Researcher: The target is a winged helix-turn-helix transcriptional regulator from the Rhizobium/Agrobacterium group.
Target sequence: MRRLSEQDSSLYLRRCSQVLNILSNAKRLEVVLTLLKGERSVTQLAHQIDLSQSALSQHLAKMREAGVVETRRHGLVVYYRIAMPGVSGLLEEVKQFLEANPEKG
Starting binder, the first template: PSNLPPEERERKKKLRQQIEYLESSNEGTPEIIAAIIHVLRRAVGGDEEGSELVDQIEEILTENYEENERRIAELRALLAQ

The two are predicted to dock like this:
Amino acid sequence: MRRLSEQDSSLYLRRCSQVLNILSNAKRLEVVLTLLKGERSVTQLAHQIDLSQSALSQHLAKMREAGVVETRRHGLVVYYRIAMPGVSGLLEEVKQFLEANPEKG
Amino acid sequence: PSNLPPEERERKKKLRQQIEYLESSNEGTPEIIAAIIHVLRRAVGGDEEGSELVDQIEEILTENYEENERRIAELRALLAQ
Repeated sequence: MRRLSEQDSSLYLRRCSQVLNILSNAKRLEVVLTLLKGERSVTQLAHQIDLSQSALSQHLAKMREAGVVETRRHGLVVYYRIAMPGVSGLLEEVKQFLEANPEKG
Repeated sequence: PSNLPPEERERKKKLRQQIEYLESSNEGTPEIIAAIIHVLRRAVGGDEEGSELVDQIEEILTENYEENERRIAELRALLAQ
């Protein structure tokens, strides 16, 4: 097993925590799951996600800063798409855990 | 008149928008953190260095959640003024 240097471990921790923080809330998870089905504009996402455009735009900016999503421009419209290919595997594991441990009501 | 001055309306609008963003940032978060940490602990399989990294990640995610909660409380107090 390859050991990380102390400097590499700090960078890895910061990077992992940034990405995992993006994934640790229901609204951003819903965005990710939607984008895994294909790219969307902000307007298309707003129709599906129960957030104002202001809040949605702030979430998208954080996700782009973390490298989870990227933008593509076509004409005047900006589309979002998944930029981190491994995110789907992680979400499947998280989904299996949550199904085995349902939220108490 | 019942309307607030324009500057006051804009201030409260910005506060409500930030509150919405932070509250949605924390929606479901404790349960999702638990699931993420469970997946990570299984993946490291008892490796000591890996377990230490997962502990540090859990601490960071939990502090982010708690910081959002504190900030929401501050913004709601400002909104009430």
The structures are models and the effects on binding are computed from them; no experiment has tested either. The first variant carries Ser25Asn, in binder helix 1. Ser25 only loosely touches the target's Ser24, Asn25, Arg28 and His59. What does asparagine do there?

Modeller: It is a poorer predicted binder, so the template keeps Ser25. Asn25 does gain contacts: its backbone hydrogen-bonds to the target's own Asn25, and it forms a hydrogen bond to the target's Arg28. Those gains don't explain the loss. Perhaps the bulkier polar side chain costs more than they return.

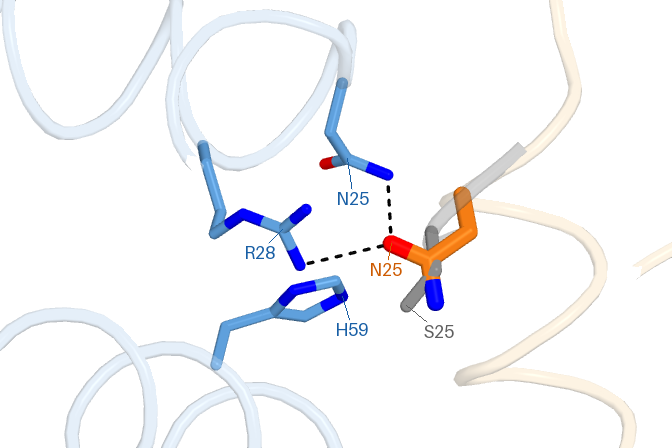
Ser25Asn in close-up, with the old side chain gray, the new one orange, and the target's Asn25, Arg28 and His59 blue. In every panel, a dashed line is a polar contact in that particular model; the description keeps to bonds found in a majority of the models.

Researcher: Consider Arg42Tyr, in binder helix 2. In the template model, Arg42 has no steady contact with the target. Does an aromatic ring find one?

Modeller: No, and the variant is less likely to bind, by the model. Arg42 stays. Tyr42 also lacks a steady contact, so the contacts leave the result unexplained. One possible factor is the lost positive charge, since the target's acidic Glu93 is nearby.

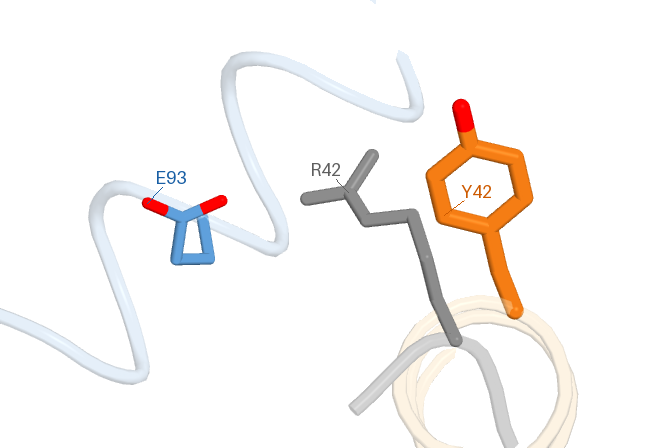
Arg42Tyr on binder helix 2, drawn with the target's Glu93.

Researcher: Ile60Lys puts a charge in binder helix 3. Ile60 rests against the target's Leu13 and Ser17. How does lysine fare?

Modeller: Computed binding goes down, and Ile60 is kept. Lys60 still touches the target's Ser17 but loses Leu13. The likely reason is polarity: a charged side chain is a poor partner for leucine, whereas isoleucine suits it.

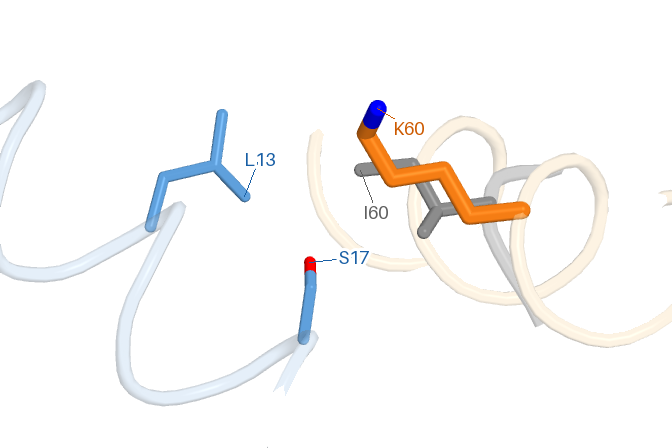
Ile60Lys beside the target's Leu13 and Ser17.

Researcher: At position 24, in binder helix 1, the template's serine hydrogen-bonds to the target's His59. What happens with Ser24Arg, which is far larger and positively charged?

Modeller: Computed binding goes down sharply, so the serine remains. The model doesn't place Arg24 reliably, and no particular new contact can be described. Size and charge probably both count against it, as the target's Lys27 is also positive and lies close by.

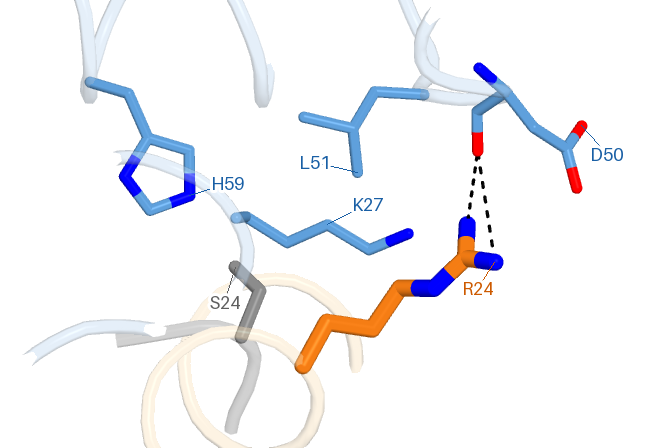
Ser24Arg near the target's Lys27, Asp50, Leu51 and His59.

Researcher: And the opposite change, Ser24Gly? It removes the side chain that the template uses to reach the target's His59.

Modeller: That variant is a much poorer predicted binder, and the template is unchanged. The placement of Gly24 is uncertain too. Still, glycine has no side chain with which to replace serine's hydrogen bond to His59, and that loss probably contributes.

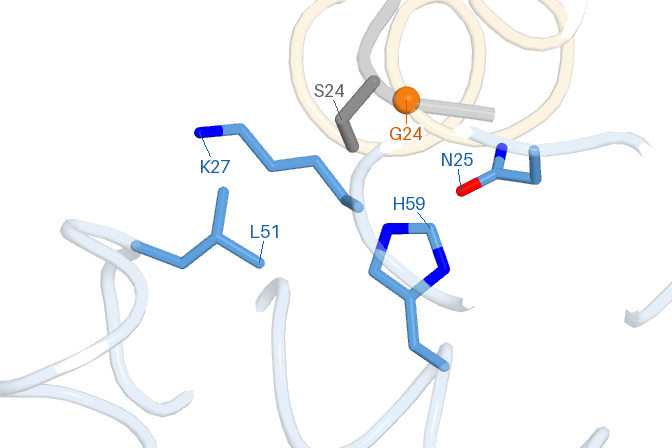
Ser24Gly, shown with the target's Asn25, Lys27, Leu51 and His59.

Researcher: Ser24Thr is a smaller step at the same binder position. Threonine keeps the hydroxyl that serine has and adds a methyl group. Does the contact with the target's His59 survive?

Modeller: It does, and the variant is a better predicted binder. Thr24 keeps the hydrogen bond to His59 and also sits against the target's Lys27 and Leu51. The extra methyl probably supplies that added contact without arginine's bulk or charge. The template now carries Thr24.

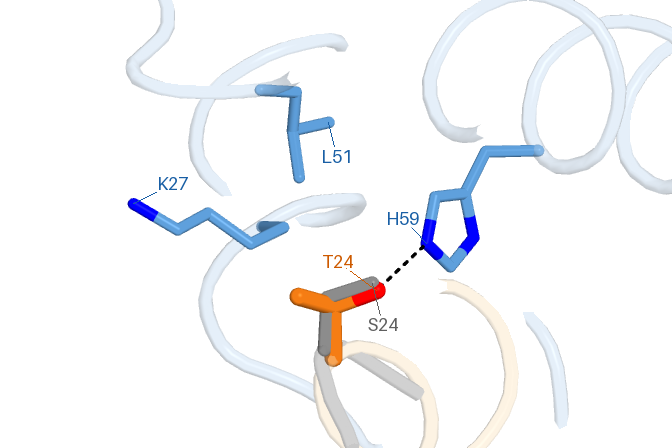
Ser24Thr beside the target's Lys27, Leu51 and His59.

Researcher: With Thr24 in place, take Leu53Phe, in binder helix 3. Leu53 touches the target's Leu13. What does a larger, aromatic side chain do?

Modeller: By the model, this variant is more likely to bind, and Phe53 joins Thr24 in the template. Phe53 reaches the target's Tyr12, Leu13 and Cys16, and the binder's Ile57 gains contact with Cys16 and Ser17. A broader nonpolar surface probably suits this patch of the target.

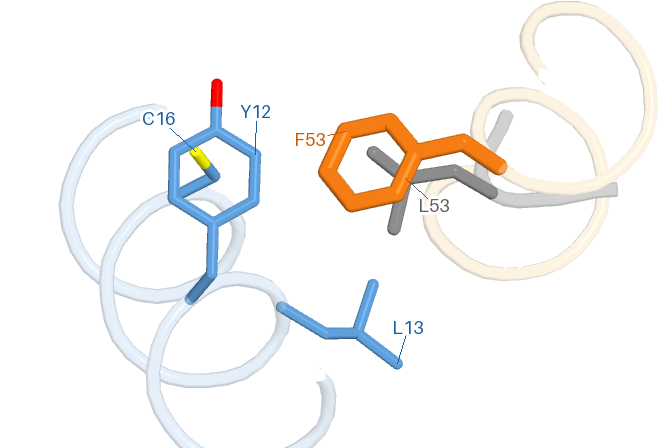
Leu53Phe against the target's Tyr12, Leu13 and Cys16.

Researcher: Leu61Ile changes only the shape of a nonpolar side chain in binder helix 3. Leu61 lies against the target's Leu20 and Asn21. Is shape alone enough to matter?

Modeller: It appears to matter a great deal: computed binding drops heavily, and Leu61 stays. Ile61 keeps Asn21 and picks up Ser17, but loses the target's Leu20. Elsewhere, the binder's Val39 loses Leu90, and Ile57 loses Cys16 and Ser17. New backbone hydrogen bonds from the binder's Thr24 and Ser25 to the target's Asn25 don't make up for this. Isoleucine, branched differently, probably fits this spot less well.

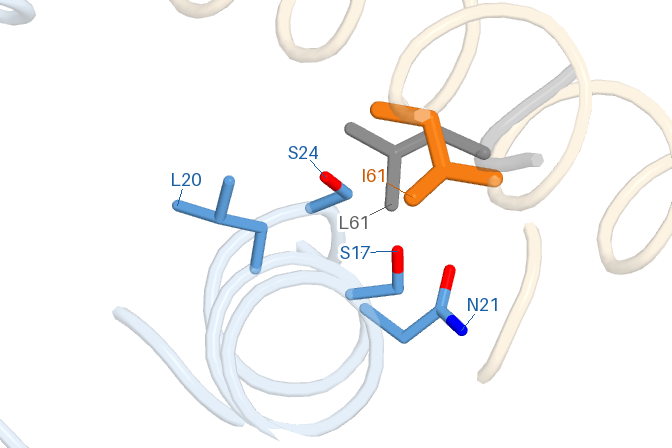
Leu61Ile near the target's Ser17, Leu20, Asn21 and Ser24.

Researcher: Pro30Glu is at the start of binder helix 2, where Pro30 has no steady contact with the target. Can a substitution off the interface change anything?

Modeller: The variant is a poorer predicted binder, so proline is retained. Glu30 makes no steady contact either, while the binder's Thr24 and Ser25 each gain a backbone hydrogen bond to the target's Asn25. Nothing in these contacts accounts for the decline.

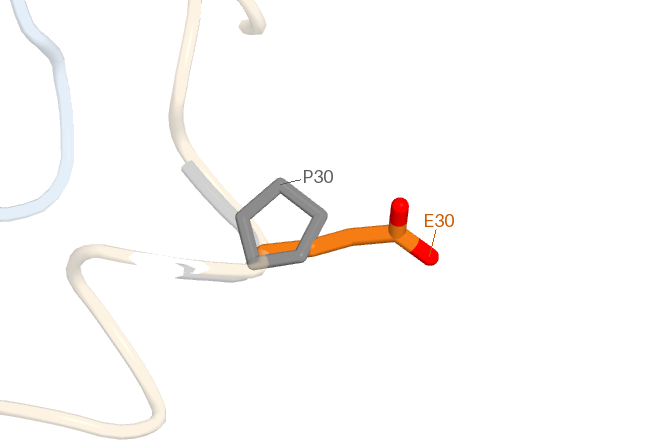
Pro30Glu on binder helix 2, with no target residue close enough to be drawn.

Researcher: Gln17Glu, in binder helix 1, swaps a neutral side chain for a negative one of similar size. Gln17 rests on the target's Ser54. Does the charge register?

Modeller: Hardly; predicted binding is about the same, and the template keeps Gln17. Glu17 still rests on Ser54. Similar size probably preserves the contact, and the added charge brings no visible benefit.

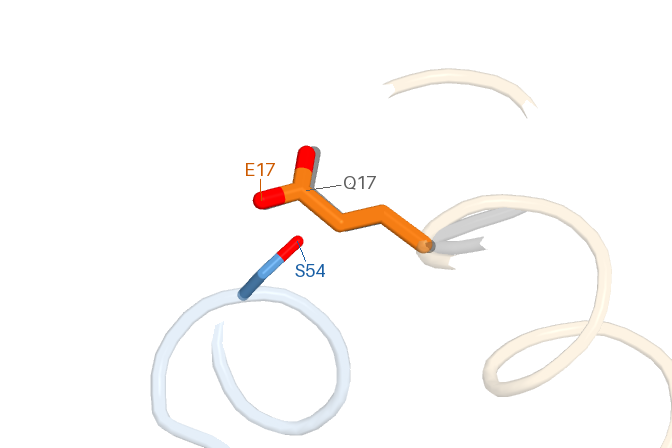
Gln17Glu beside the target's Ser54.

Researcher: Glu31Asp, in binder helix 2, keeps the negative charge on a shorter side chain. Glu31 has only a slight contact with the target's Leu98. Is the shortening tolerated?

Modeller: Not according to the prediction: the variant is less likely to bind, and Glu31 remains. Asp31 has the same slight contact with Leu98, so the contacts offer no explanation.

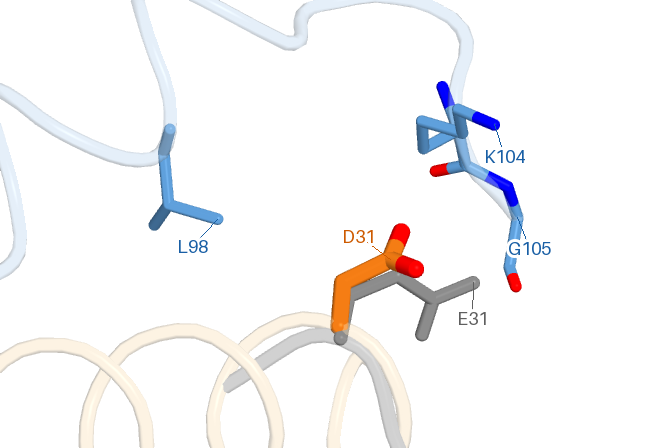
Glu31Asp, shown with the target's Leu98, Lys104 and Gly105.

Researcher: Back at binder position 25, Ser25Thr adds a methyl group. Serine there still has only loose contact with the target's Ser24, Asn25, Arg28 and His59. Does threonine help here as it does at position 24?

Modeller: No, computed binding goes down and Ser25 stays. Thr25 has the same loose contacts, but the binder's Glu27 no longer lies against the target's Ala26 and Lys27. As with asparagine, a side chain larger than serine seems unwelcome, perhaps because it disturbs the neighbouring fit.

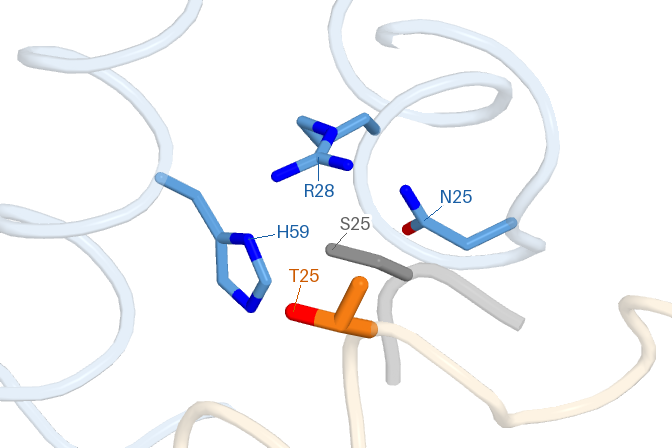
Ser25Thr near the target's Asn25, Arg28 and His59.

Researcher: Glu20Asn shortens a side chain in binder helix 1 and removes its charge. Glu20 hydrogen-bonds to the target's Ser52 and to that residue's backbone, and also touches Ala55. How much does asparagine keep?

Modeller: Only the hydrogen bond to Ser52, and the variant is a poorer predicted binder. Glu20 is kept. The shorter side chain probably can't maintain the full set of contacts.

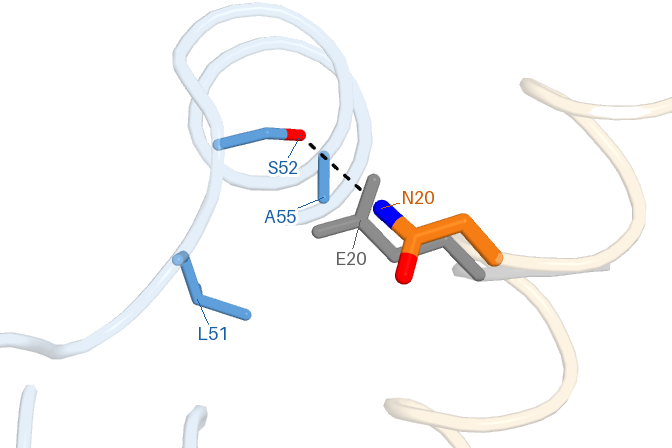
Glu20Asn beside the target's Leu51, Ser52 and Ala55.

Researcher: Phe53Tyr adds a hydroxyl to the template's aromatic ring in binder helix 3. Phe53 sits against the target's Tyr12, Leu13 and Cys16. Is the ring alone what counts?

Modeller: Evidently not, since this variant is less likely to bind, by the model, and Phe53 holds its place. Tyr53 has only slight contact with the target's Ser9 and Leu13, and the binder's Ile57 loses Cys16 and Ser17. The polar hydroxyl is probably a poor match for this largely nonpolar patch.

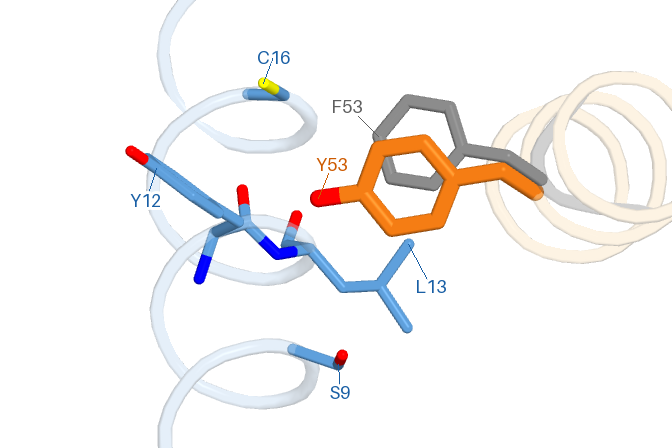
Phe53Tyr near the target's Ser9, Tyr12, Leu13 and Cys16.

Researcher: Ala35Met enlarges a small nonpolar side chain in binder helix 2. Ala35 touches the target's Val94, Phe97 and Leu98. Does more nonpolar surface improve the contact?

Modeller: It has the reverse effect, with a large fall in computed binding, so alanine stays. Met35 keeps Val94 and Phe97 but loses Leu98, and the binder's Val39 loses Leu90. Methionine is probably too big for the space that alanine occupies.

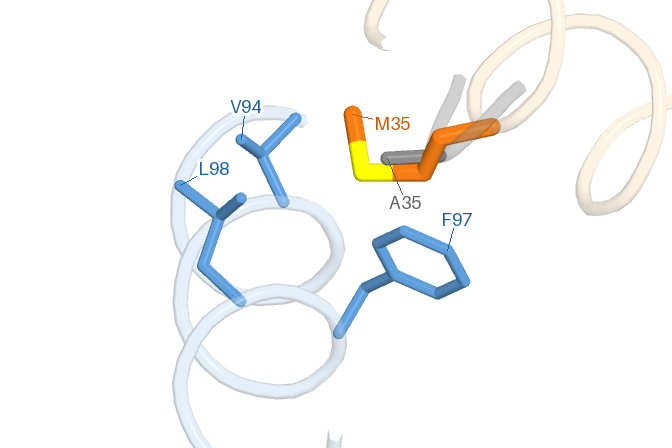
Ala35Met against the target's Val94, Phe97 and Leu98.

Researcher: Glu20Ile replaces the charged residue in binder helix 1 with a nonpolar one. The template's Glu20 has its two hydrogen bonds at the target's Ser52 and its contact with Ala55. Can isoleucine rely on Ala55 instead?

Modeller: It can't, and the variant is a far poorer predicted binder. Glu20 remains. Ile20 has no steady contact with the target, the binder's Gln17 loses Ser54, and Glu27 loses Lys27. A new backbone hydrogen bond from the binder's Ser25 to the target's Asn25 doesn't compensate. Isoleucine's side chain can't hydrogen-bond, which probably explains part of the drop.

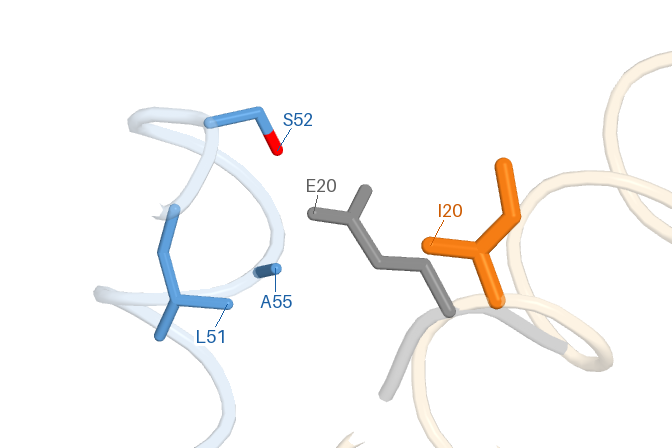
Glu20Ile beside the target's Leu51, Ser52 and Ala55.

Researcher: Glu20His keeps a polar side chain at that position, but in a ring. Can it take over glutamate's hydrogen bonds to the target's Ser52?

Modeller: No hydrogen bond appears, and computed binding goes down; glutamate is retained. His20 only lightly touches the target's Leu51, Ser52 and Ala55, and the binder's Gln17 loses Ser54. Being polar is apparently not enough; the side chain must also suit the site.

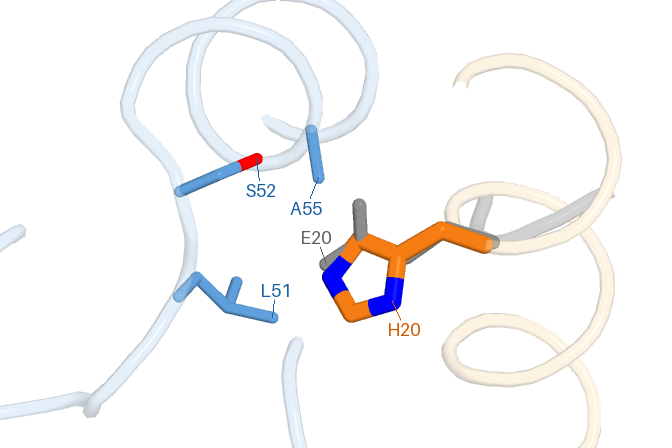
Glu20His near the target's Leu51, Ser52 and Ala55.

Researcher: Arg42His returns to binder helix 2. In the current template, Arg42 forms a salt bridge with the target's Glu93. Does histidine hold on to it?

Modeller: It doesn't, and the variant is a poorer predicted binder, so Arg42 stays. His42 has no steady contact with the target. Histidine is shorter and often uncharged, which probably makes it a weak substitute opposite glutamate.

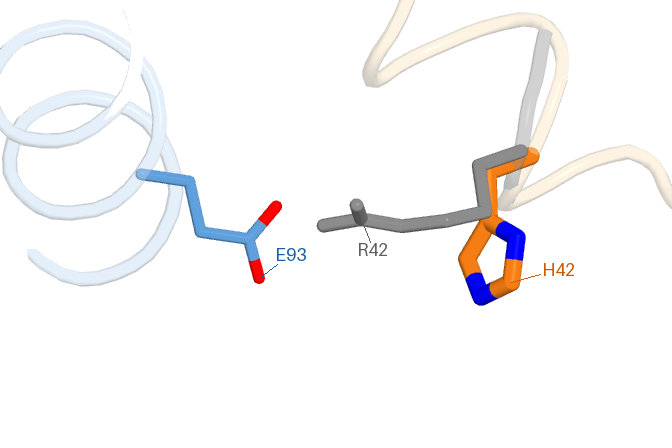
Arg42His shown with the target's Glu93.

Researcher: Which design stands as the best, and how does it compare with the start?

Modeller: The best is the template carrying Ser24Thr and Leu53Phe, and it is a far better predicted binder than the starting design.
Best design: PSNLPPEERERKKKLRQQIEYLETSNEGTPEIIAAIIHVLRRAVGGDEEGSEFVDQIEEILTENYEENERRIAELRALLAQ

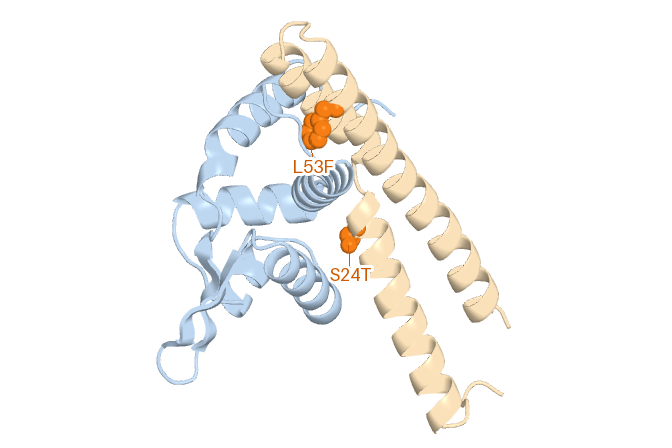
The whole final complex, with the target pale blue, the binder pale orange, and Thr24 and Phe53 as orange spheres.

Researcher: What, then, does this target want from a binder?

Modeller: The predictions favor a nonpolar face on binder helix 3. Phe53 covers the target's Tyr12, Leu13 and Cys16, while Ile57, Ile60 and Leu61 continue along Leu13, Ser17 and Leu20. A charge at 60, a hydroxyl on the ring at 53 or a reshaped side chain at 61 is best avoided. In helix 2, Ile32, Ile36 and Val39 add nonpolar contacts, position 35 favors small alanine over methionine, and Arg42 is preferred opposite the target's Glu93. In helix 1, position 24 favors threonine, which is compact and can hydrogen-bond to His59; glycine and arginine both do much worse. Glu20 suits Ser52 better than asparagine, histidine or isoleucine, and position 25 favors small serine. Keeping Pro30 and Glu31 is also favored, though the contacts don't show why.